User: The target is a bacterial YdhG-like domain-containing protein.

Target sequence: MEEYQNIDEYINQFSGITKERLIGIRALVKEIAPEATEKISYGIPTFYLNGNLVHFAGYKTHIGFYPGAKGVAAFLDDVEGKYKYSKGTIQFPLNEEMPMDLIGKIVSFRTEENRLK

Starting minibinder: QYPGFTKRERRELLLYLIPRVKEYKRNGNIEDAIRLVEKAEAAVEDLDDEDLYDAIAIAKSILLQ

Computed backbone of the complex, before any changes:
């Protein structure tokens, strides 16, 4: 059961820097993968392109970014030592500048993977 | 013996894991929420199922905030 019907509804529950960053990630993904479709999965914003592409969410102190296990592994050198992460998740603290260049590289990698499916 | 992971179990995990984790946290039952996620993770770790992995990753994020 999805609490939100679309990404607009989800984002509108936030304010301030969290909302700005969610809007920024959404715009970046749309630029890199214009053929990807938007939906809500697991209660959070999701882009779909021949499978789940990325998920992202706002939390109390960070943005959760979910590029999948391959997305994290492929960019581990850029993530380890800088951001908290796990198999399929990278956390971007709200009290630090967002690494939009890194996020864009990860999204591009995942987009190319899914385009070839 | 390794128990099977059925199509029904997959659908139920994808539909209910995250709502149930949120409910346990809301009720102050943090240990139950942790056990639920750990059990789900163990059940899916060898299934090579991208959707199940996403659900687990998101559930863990909810636990940590």
């Amino acid at each position: 059961m999805e609490e939100y019907q679309n990404i607009d509804e989800y984002i509108n529950q936030f304010s301030g820097i969290t909302k700005e960053r969610l809007i920024g990630i959404r715009a970046l993904v749309k630029e890199i993968a214009p053929e990807a479709t938007e939906k809500i999965s697991y209660g959070i914003p999701t882009f779909y392109l021949n499978g789940n592409l990325v998920h992202f969410a706002g939390y109390k102190t960070h943005i959760g970014f979910y590029p999948g296990a391959k997305g994290v592994a492929a960019f581990l050198d850029d993530v380890e030592g800088k951001y908290k992460y796990s198999k399929g998740t990278i956390q971007f603290p709200l009290n630090e500048e967002m690494p939009m260049d890194l996020i864009g590289k990860i999204v591009s990698f995942r987009t190319e993977e899914n385009r070839l499916k | 013996q390794y128990p099977g992971f059925t199509k029904r179990e997959r659908r139920e995990l994808l539909l209910y894991l995250i709502p149930r984790v949120k409910e346990y946290k809301r009720n102050g039952n943090i240990e139950d929420a942790i056990r639920l996620v750990e059990k789900a993770e163990a059940a899916v770790e060898d299934l090579d199922d991208e959707d199940l992995y996403d659900a687990i990753a998101i559930a863990k994020s909810i636990l940590l905030q």

Model: All structures and binding effects here are computed predictions, with no experimental measurement behind them.

User: The first design makes the binder replacements S61D and Q65N. S61 rests against target Y59 and Y66 and hydrogen-bonds to Y66, while Q65 touches Y59. With the starting binder as the reference, would this swap improve predicted binding?

Model: No, it's a lateral change, so the reference stays. D61 hydrogen-bonds to target H62, Y66 and Q91 and touches T89, but leaves Y59. N65 keeps target Y59 and bonds to H62, and binder A57 gains contact with target G88 and T89. The cost of stripping water from these polar groups may cancel their new bonds.

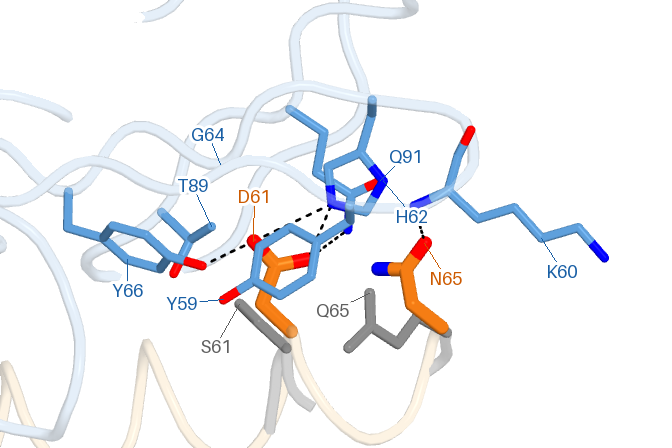
S61D and Q65N, with old side chains in gray, new ones in orange, and target residues including Y59, H62, Y66 and Q91 in blue. In every panel, a dashed line is a polar contact in that particular model; the description keeps to bonds found in a majority of the models.

User: Binder A57 touches target Y66, and binder I58 nestles among target Y42, I44, H55 and Y66. Does A57R with I58M undermine the reference's predicted binding?

Model: Yes, severely. The binder has no reliable placement, so its new contacts cannot be read. Either longer side chain might disrupt the fit of helix 3, and this pair cannot separate them.

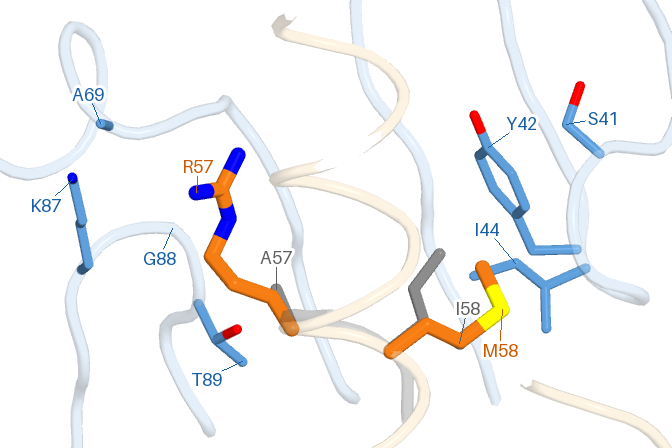
A57R and I58M overlaid on the reference pose, near target Y42, I44, K87, G88 and T89.

User: Does I58M alone, at that same cluster of target side chains, weaken or strengthen the modelled grip?

Model: It weakens it greatly, again leaving no dependable pose. Methionine is therefore enough to do the damage. It is hydrophobic too, but this largely aromatic site probably prefers a compact, branched side chain to a long, flexible one.

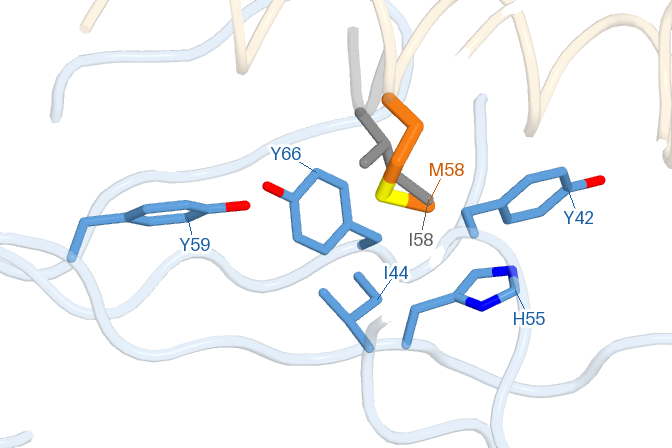
I58M among target Y42, I44, H55, Y59 and Y66.

User: Q65, in the binder's terminal loop, leans on target Y59. Would swapping the reference for the Q65D design improve predicted binding?

Model: Yes, it's an improvement, and it becomes the reference. D65 keeps target Y59, adds contact with K60 and hydrogen-bonds to the K60 backbone. The short carboxylate seems well placed to accept that bond, and the lysine's positive charge may help.

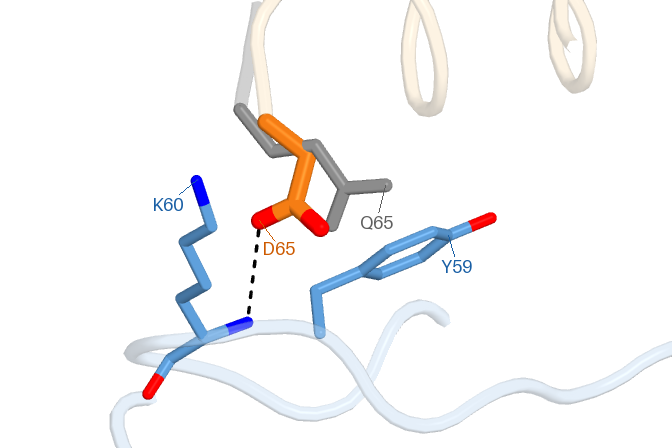
Q65D beside target Y59 and K60.

User: K22, on binder helix 1, forms a salt bridge with target E3, and binder I58 occupies the aromatic cluster. Does K22N with I58Y undermine the predicted interface?

Model: Yes, badly, and no trustworthy pose emerges. Tyrosine may be too bulky for a site that also rejects methionine, but removing the charge that pairs with target E3 could contribute.

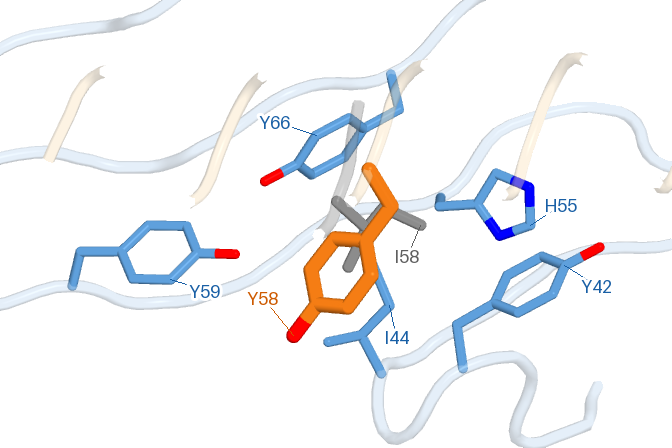
I58Y among target Y42, I44, H55, Y59 and Y66.

User: Binder D51 hydrogen-bonds to target N52 and, through its backbone, to Y42. Binder D65 holds target Y59 and K60. Does D51P with D65R weaken or strengthen the computed grip?

Model: It weakens it. P51 keeps the bond to target Y42 but loses N52, and R65 only grazes target Y59, K60 and H62. Binder E50 gains a salt bridge to target R110, binder D54 picks up target Y42 and N52, and binder A57 leaves target Y66. Losing the K60 bond and putting a positive charge near that lysine are plausible costs, though proline may share the blame.

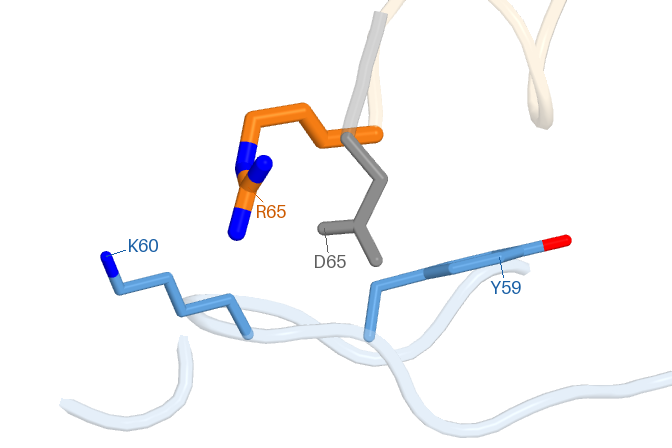
D65R beside target Y59 and K60.

User: Y53, on binder helix 3, lies against target K87. Would moving to Y53T improve predicted binding?

Model: Yes, by a large margin, and the reference now carries Y53T and Q65D. T53 touches the same target K87, so the contacts don't explain the gain. Perhaps the smaller side chain fits more easily beside that loop.

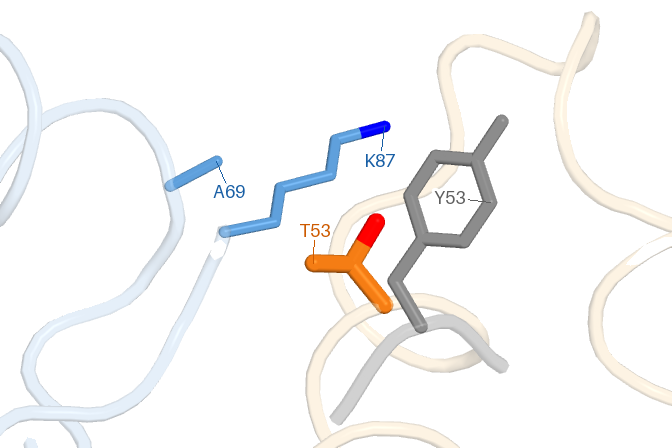
Y53T near target A69 and K87.

User: Binder D65 touches target Y59 and K60, and now bonds to K60 through both its side chain and its backbone. Does D65S undermine that modelled hold?

Model: Yes, it undermines it. S65 retains only target Y59. Serine can form hydrogen bonds, but it probably lacks the reach or charge to engage K60.

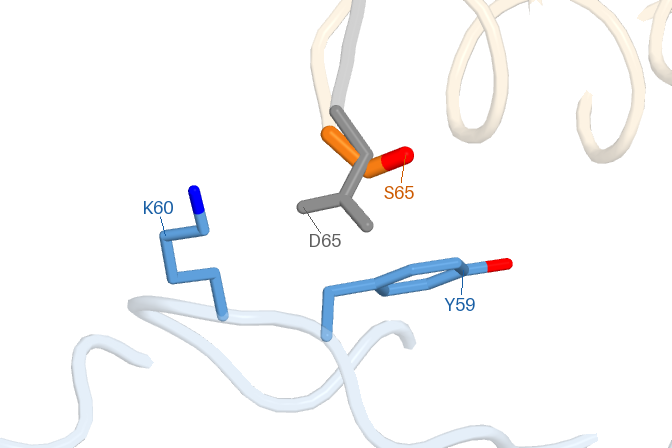
D65S with target Y59 and K60.

User: Does D65W, replacing the same aspartate against target Y59 and K60, weaken or strengthen the expected grip?

Model: It weakens it sharply. W65 lies against target Y59, and the K60 contacts disappear. A large aromatic surface apparently cannot substitute for those polar interactions.

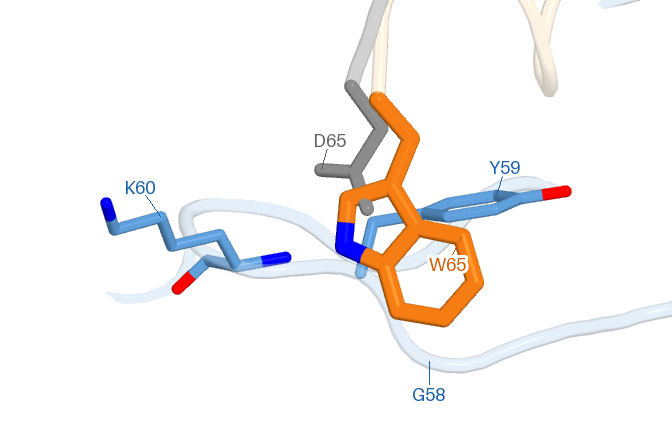
D65W near target G58, Y59 and K60.

User: D65Q puts the original glutamine back in place of the aspartate bonded to target K60. Would that improve predicted binding with T53 present?

Model: No, it's a major setback. Q65 touches only target Y59. Three different replacements now lose K60 and fare worse, which suggests that this contact matters.

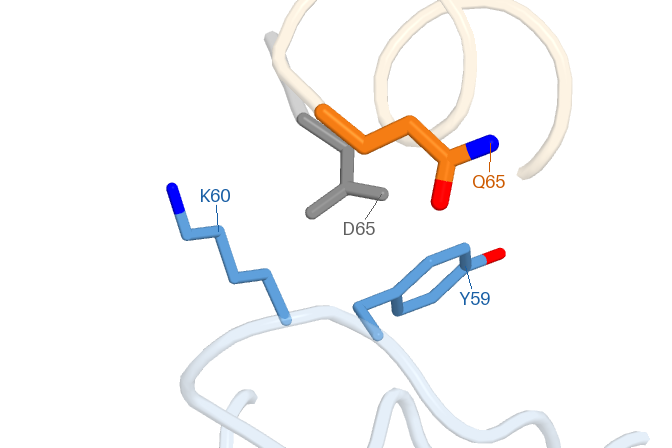
D65Q next to target Y59 and K60.

User: Binder S61 sits against target Y59 and Y66, hydrogen-bonding to the latter. Does S61W undermine what the reference is predicted to do well?

Model: Yes, drastically, and the binder can no longer be placed with confidence. Tryptophan removes the hydroxyl and likely crowds the spot where helix 3 approaches the two tyrosines.

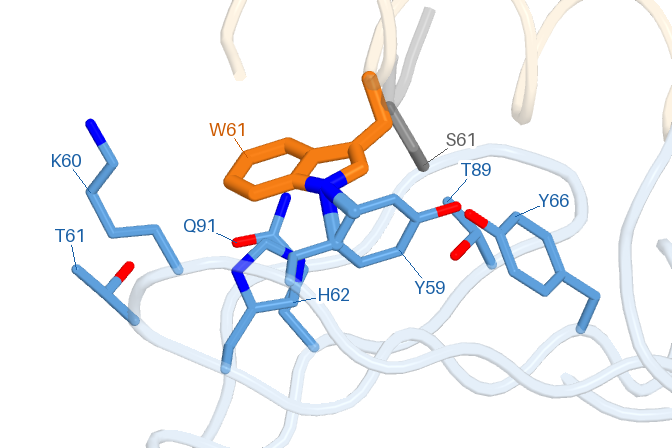
S61W amid target residues including Y59, H62, Y66, T89 and Q91.

User: Binder A57 touches target Y66 and G88, while binder I58 contacts target Y42, I44, H55 and Y66. Does A57E with I58V weaken or strengthen the modelled grip?

Model: Neither, it is essentially unchanged, and the reference stays. E57 adds contact with target K87 and hydrogen-bonds to S86, T89 and the backbone of G88 and T89. Binder E50 gains a salt bridge to target K70. However, V58 loses target H55, and binder S61 loses its packing against target Y66, so gains and losses may balance.

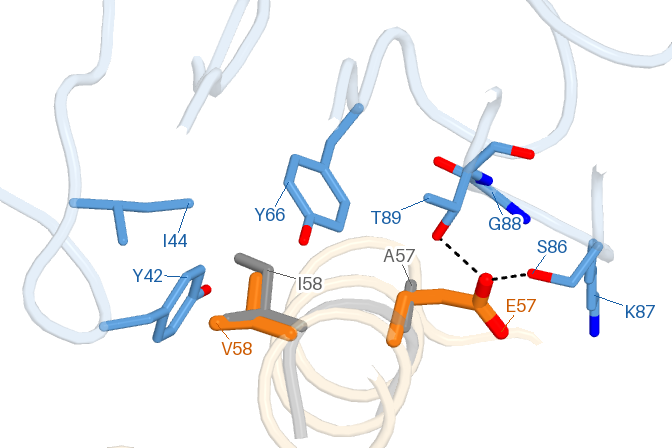
A57E and I58V with target Y42, I44, Y66 and S86 through T89.

User: Binder E50 forms a salt bridge with target K117. Would E50D, combined with A57E at the alanine beside target Y66 and G88, improve predicted binding?

Model: No, it's a sideways step, and neither replacement is kept. E57 makes the same bonds to the target loop, but D50 has no lasting contact, and binder S61 again packs less against target Y66. Aspartate may be too short to reach K117, offsetting any benefit from E57.

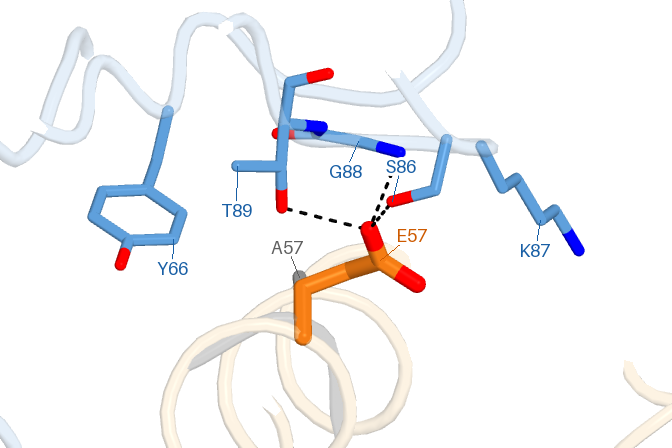
A57E beside target Y66, S86, K87, G88 and T89.

User: I18, on binder helix 1, touches target Y42, and binder A57 still meets target Y66 and G88. Does I18V with A57E undermine the reference's predicted binding?

Model: No, it builds on it, and both replacements join the reference. V18 still touches target Y42, and E57 repeats its bonds to the loop. Binder E50 gains target K70, while binder S61 loses packing against target Y66. The glutamate's bonds may pay off here because I58 and E50 are intact, but neither replacement appears alone, so the credit belongs to the pair.

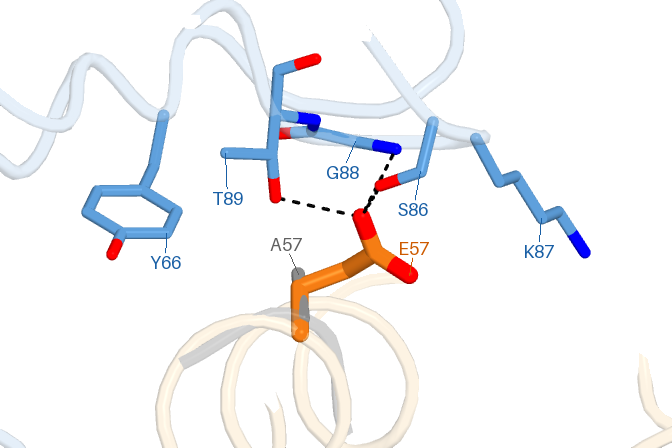
A57E with target Y66 and the loop from S86 to T89.

User: Binder S61 now touches target Y59 and hydrogen-bonds to Y66. Does S61D by itself weaken or strengthen the computed grip?

Model: It weakens it, even though D61 keeps those contacts, packs against target Y66 and adds a bond to Q91. The contacts don't account for the loss. Partly burying a charge one helical turn from binder E57 may cost more than the extra bond returns.

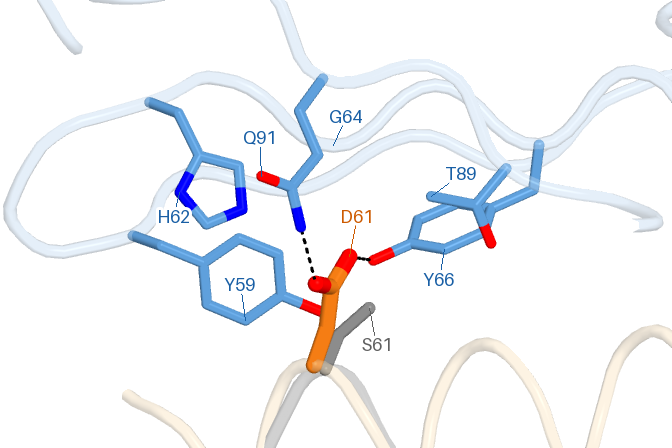
S61D near target Y59, H62, Y66, T89 and Q91.

User: E31, on binder helix 2, has no persistent contact with the target. Would switching to E31A improve predicted binding?

Model: No, it's a lateral change, and E31 stays. A31 makes no lasting contact either, so the position probably contributes little to the interface.

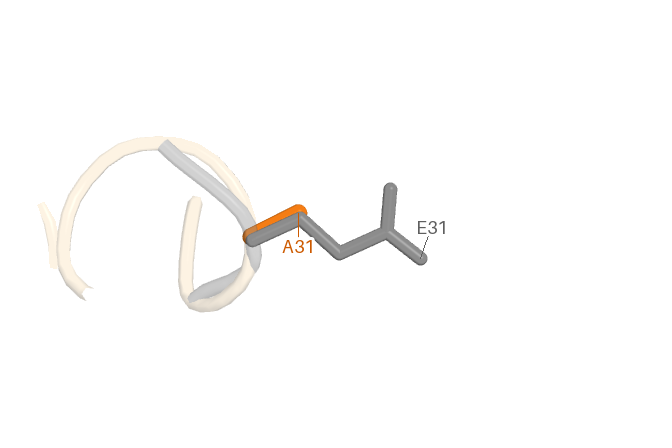
E31A, with no target residue near enough to show.

User: Binder D65 still touches target Y59 and K60 and bonds to the K60 backbone. Does D65Q undermine predicted binding with V18 and E57 in place?

Model: Yes, it undermines it. Q65 again keeps only target Y59. The drop is less severe than before, but the K60 interaction still appears to matter.

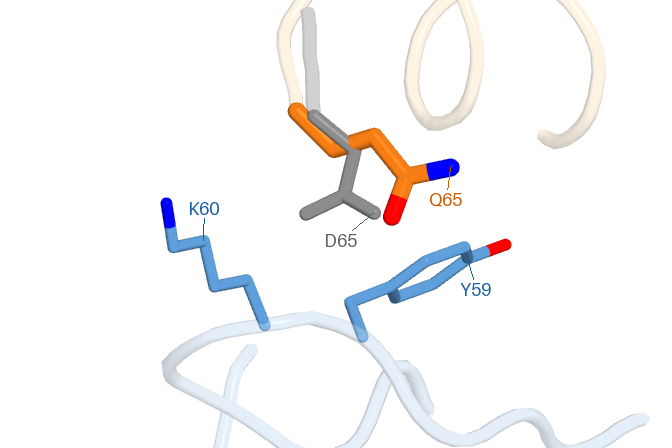
D65Q alongside target Y59 and K60.

User: Binder I58 fits among target Y42, I44, H55 and Y66. Does I58V alone weaken or strengthen the expected grip?

Model: Neither, it is about the same, and I58 stays. V58 gives up target H55 but holds the other three. Valine shares isoleucine's branching next to the backbone, which may explain why it is tolerated where methionine is not.

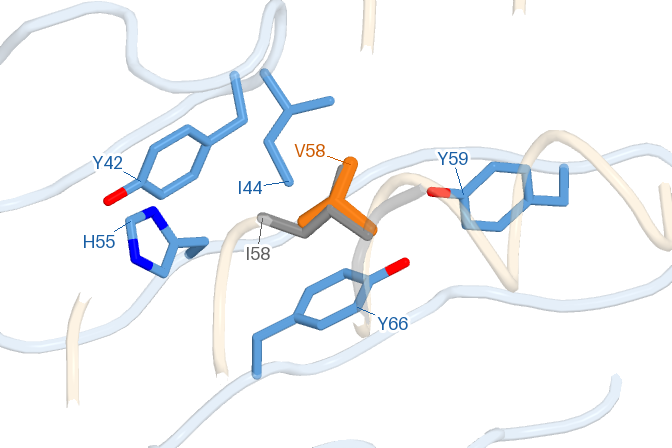
I58V among target Y42, I44, H55, Y59 and Y66.

User: Binder I56 lies on helix 3 but makes no sustained contact with the target. Would adopting I56V improve predicted binding?

Model: No, it comes out level and is not kept. V56 also stays off the target, so trimming one carbon probably leaves the binding face undisturbed.

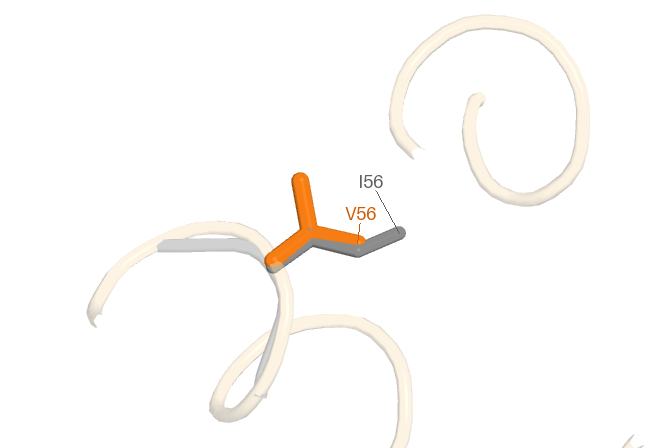
I56V, with no target residue close enough to draw.

User: Which design is best overall, and what does this target want from a binder?

Model: The best carries I18V, Y53T, A57E and Q65D. It is predicted to bind far better than the start, with a confidently modelled interface.

Its sequence is: QYPGFTKRERRELLLYLVPRVKEYKRNGNIEDAIRLVEKAEAAVEDLDDEDLTDAIEIAKSILLD

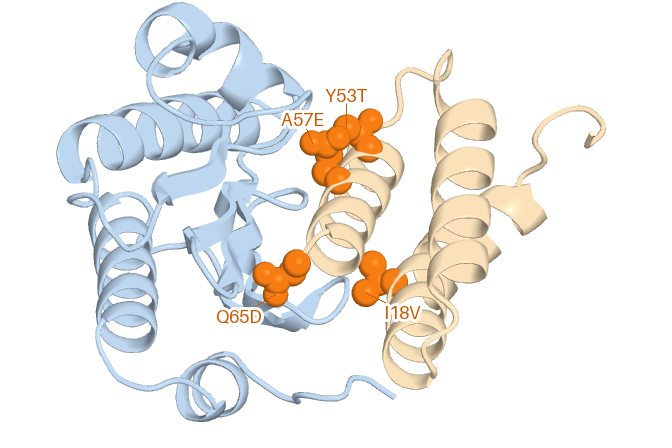
The whole final complex, with the target in pale blue, the binder in pale orange and the side chains that differ from the start as orange spheres.

The predictions favor an interface carried mainly by binder helix 3, with a compact, branched hydrophobic residue, isoleucine or valine, at position 58 against target Y42, I44 and Y66. Binder L14, V18 and A55 also gather around target Y42. Nearby, they favor small polar side chains: threonine at binder position 53 beside target K87, and serine at 61 beside target Y59 and Y66.

They also favor acidic residues of particular lengths. Aspartate at binder position 65 reaches the backbone of target K60, while glutamate at 57 bonds to the target loop from S86 to T89, although it brings a gain only in the design that also has V18. Further modelled links join binder K22 to target E3, binder E50 to target K70 and K117, the backbone of binder D51 to target Y42, and binder D54 to target H55.

In the binder, the predictions argue against methionine at 58, tryptophan or aspartate at 61, and serine, glutamine or tryptophan at 65. A57R, K22N, I58Y, D51P and D65R occur only in unfavorable pairs, so their individual effects remain uncertain. Extra hydrogen bonds alone do not ensure better predicted binding, and the replacements at 31 and 56, away from the target, make little difference.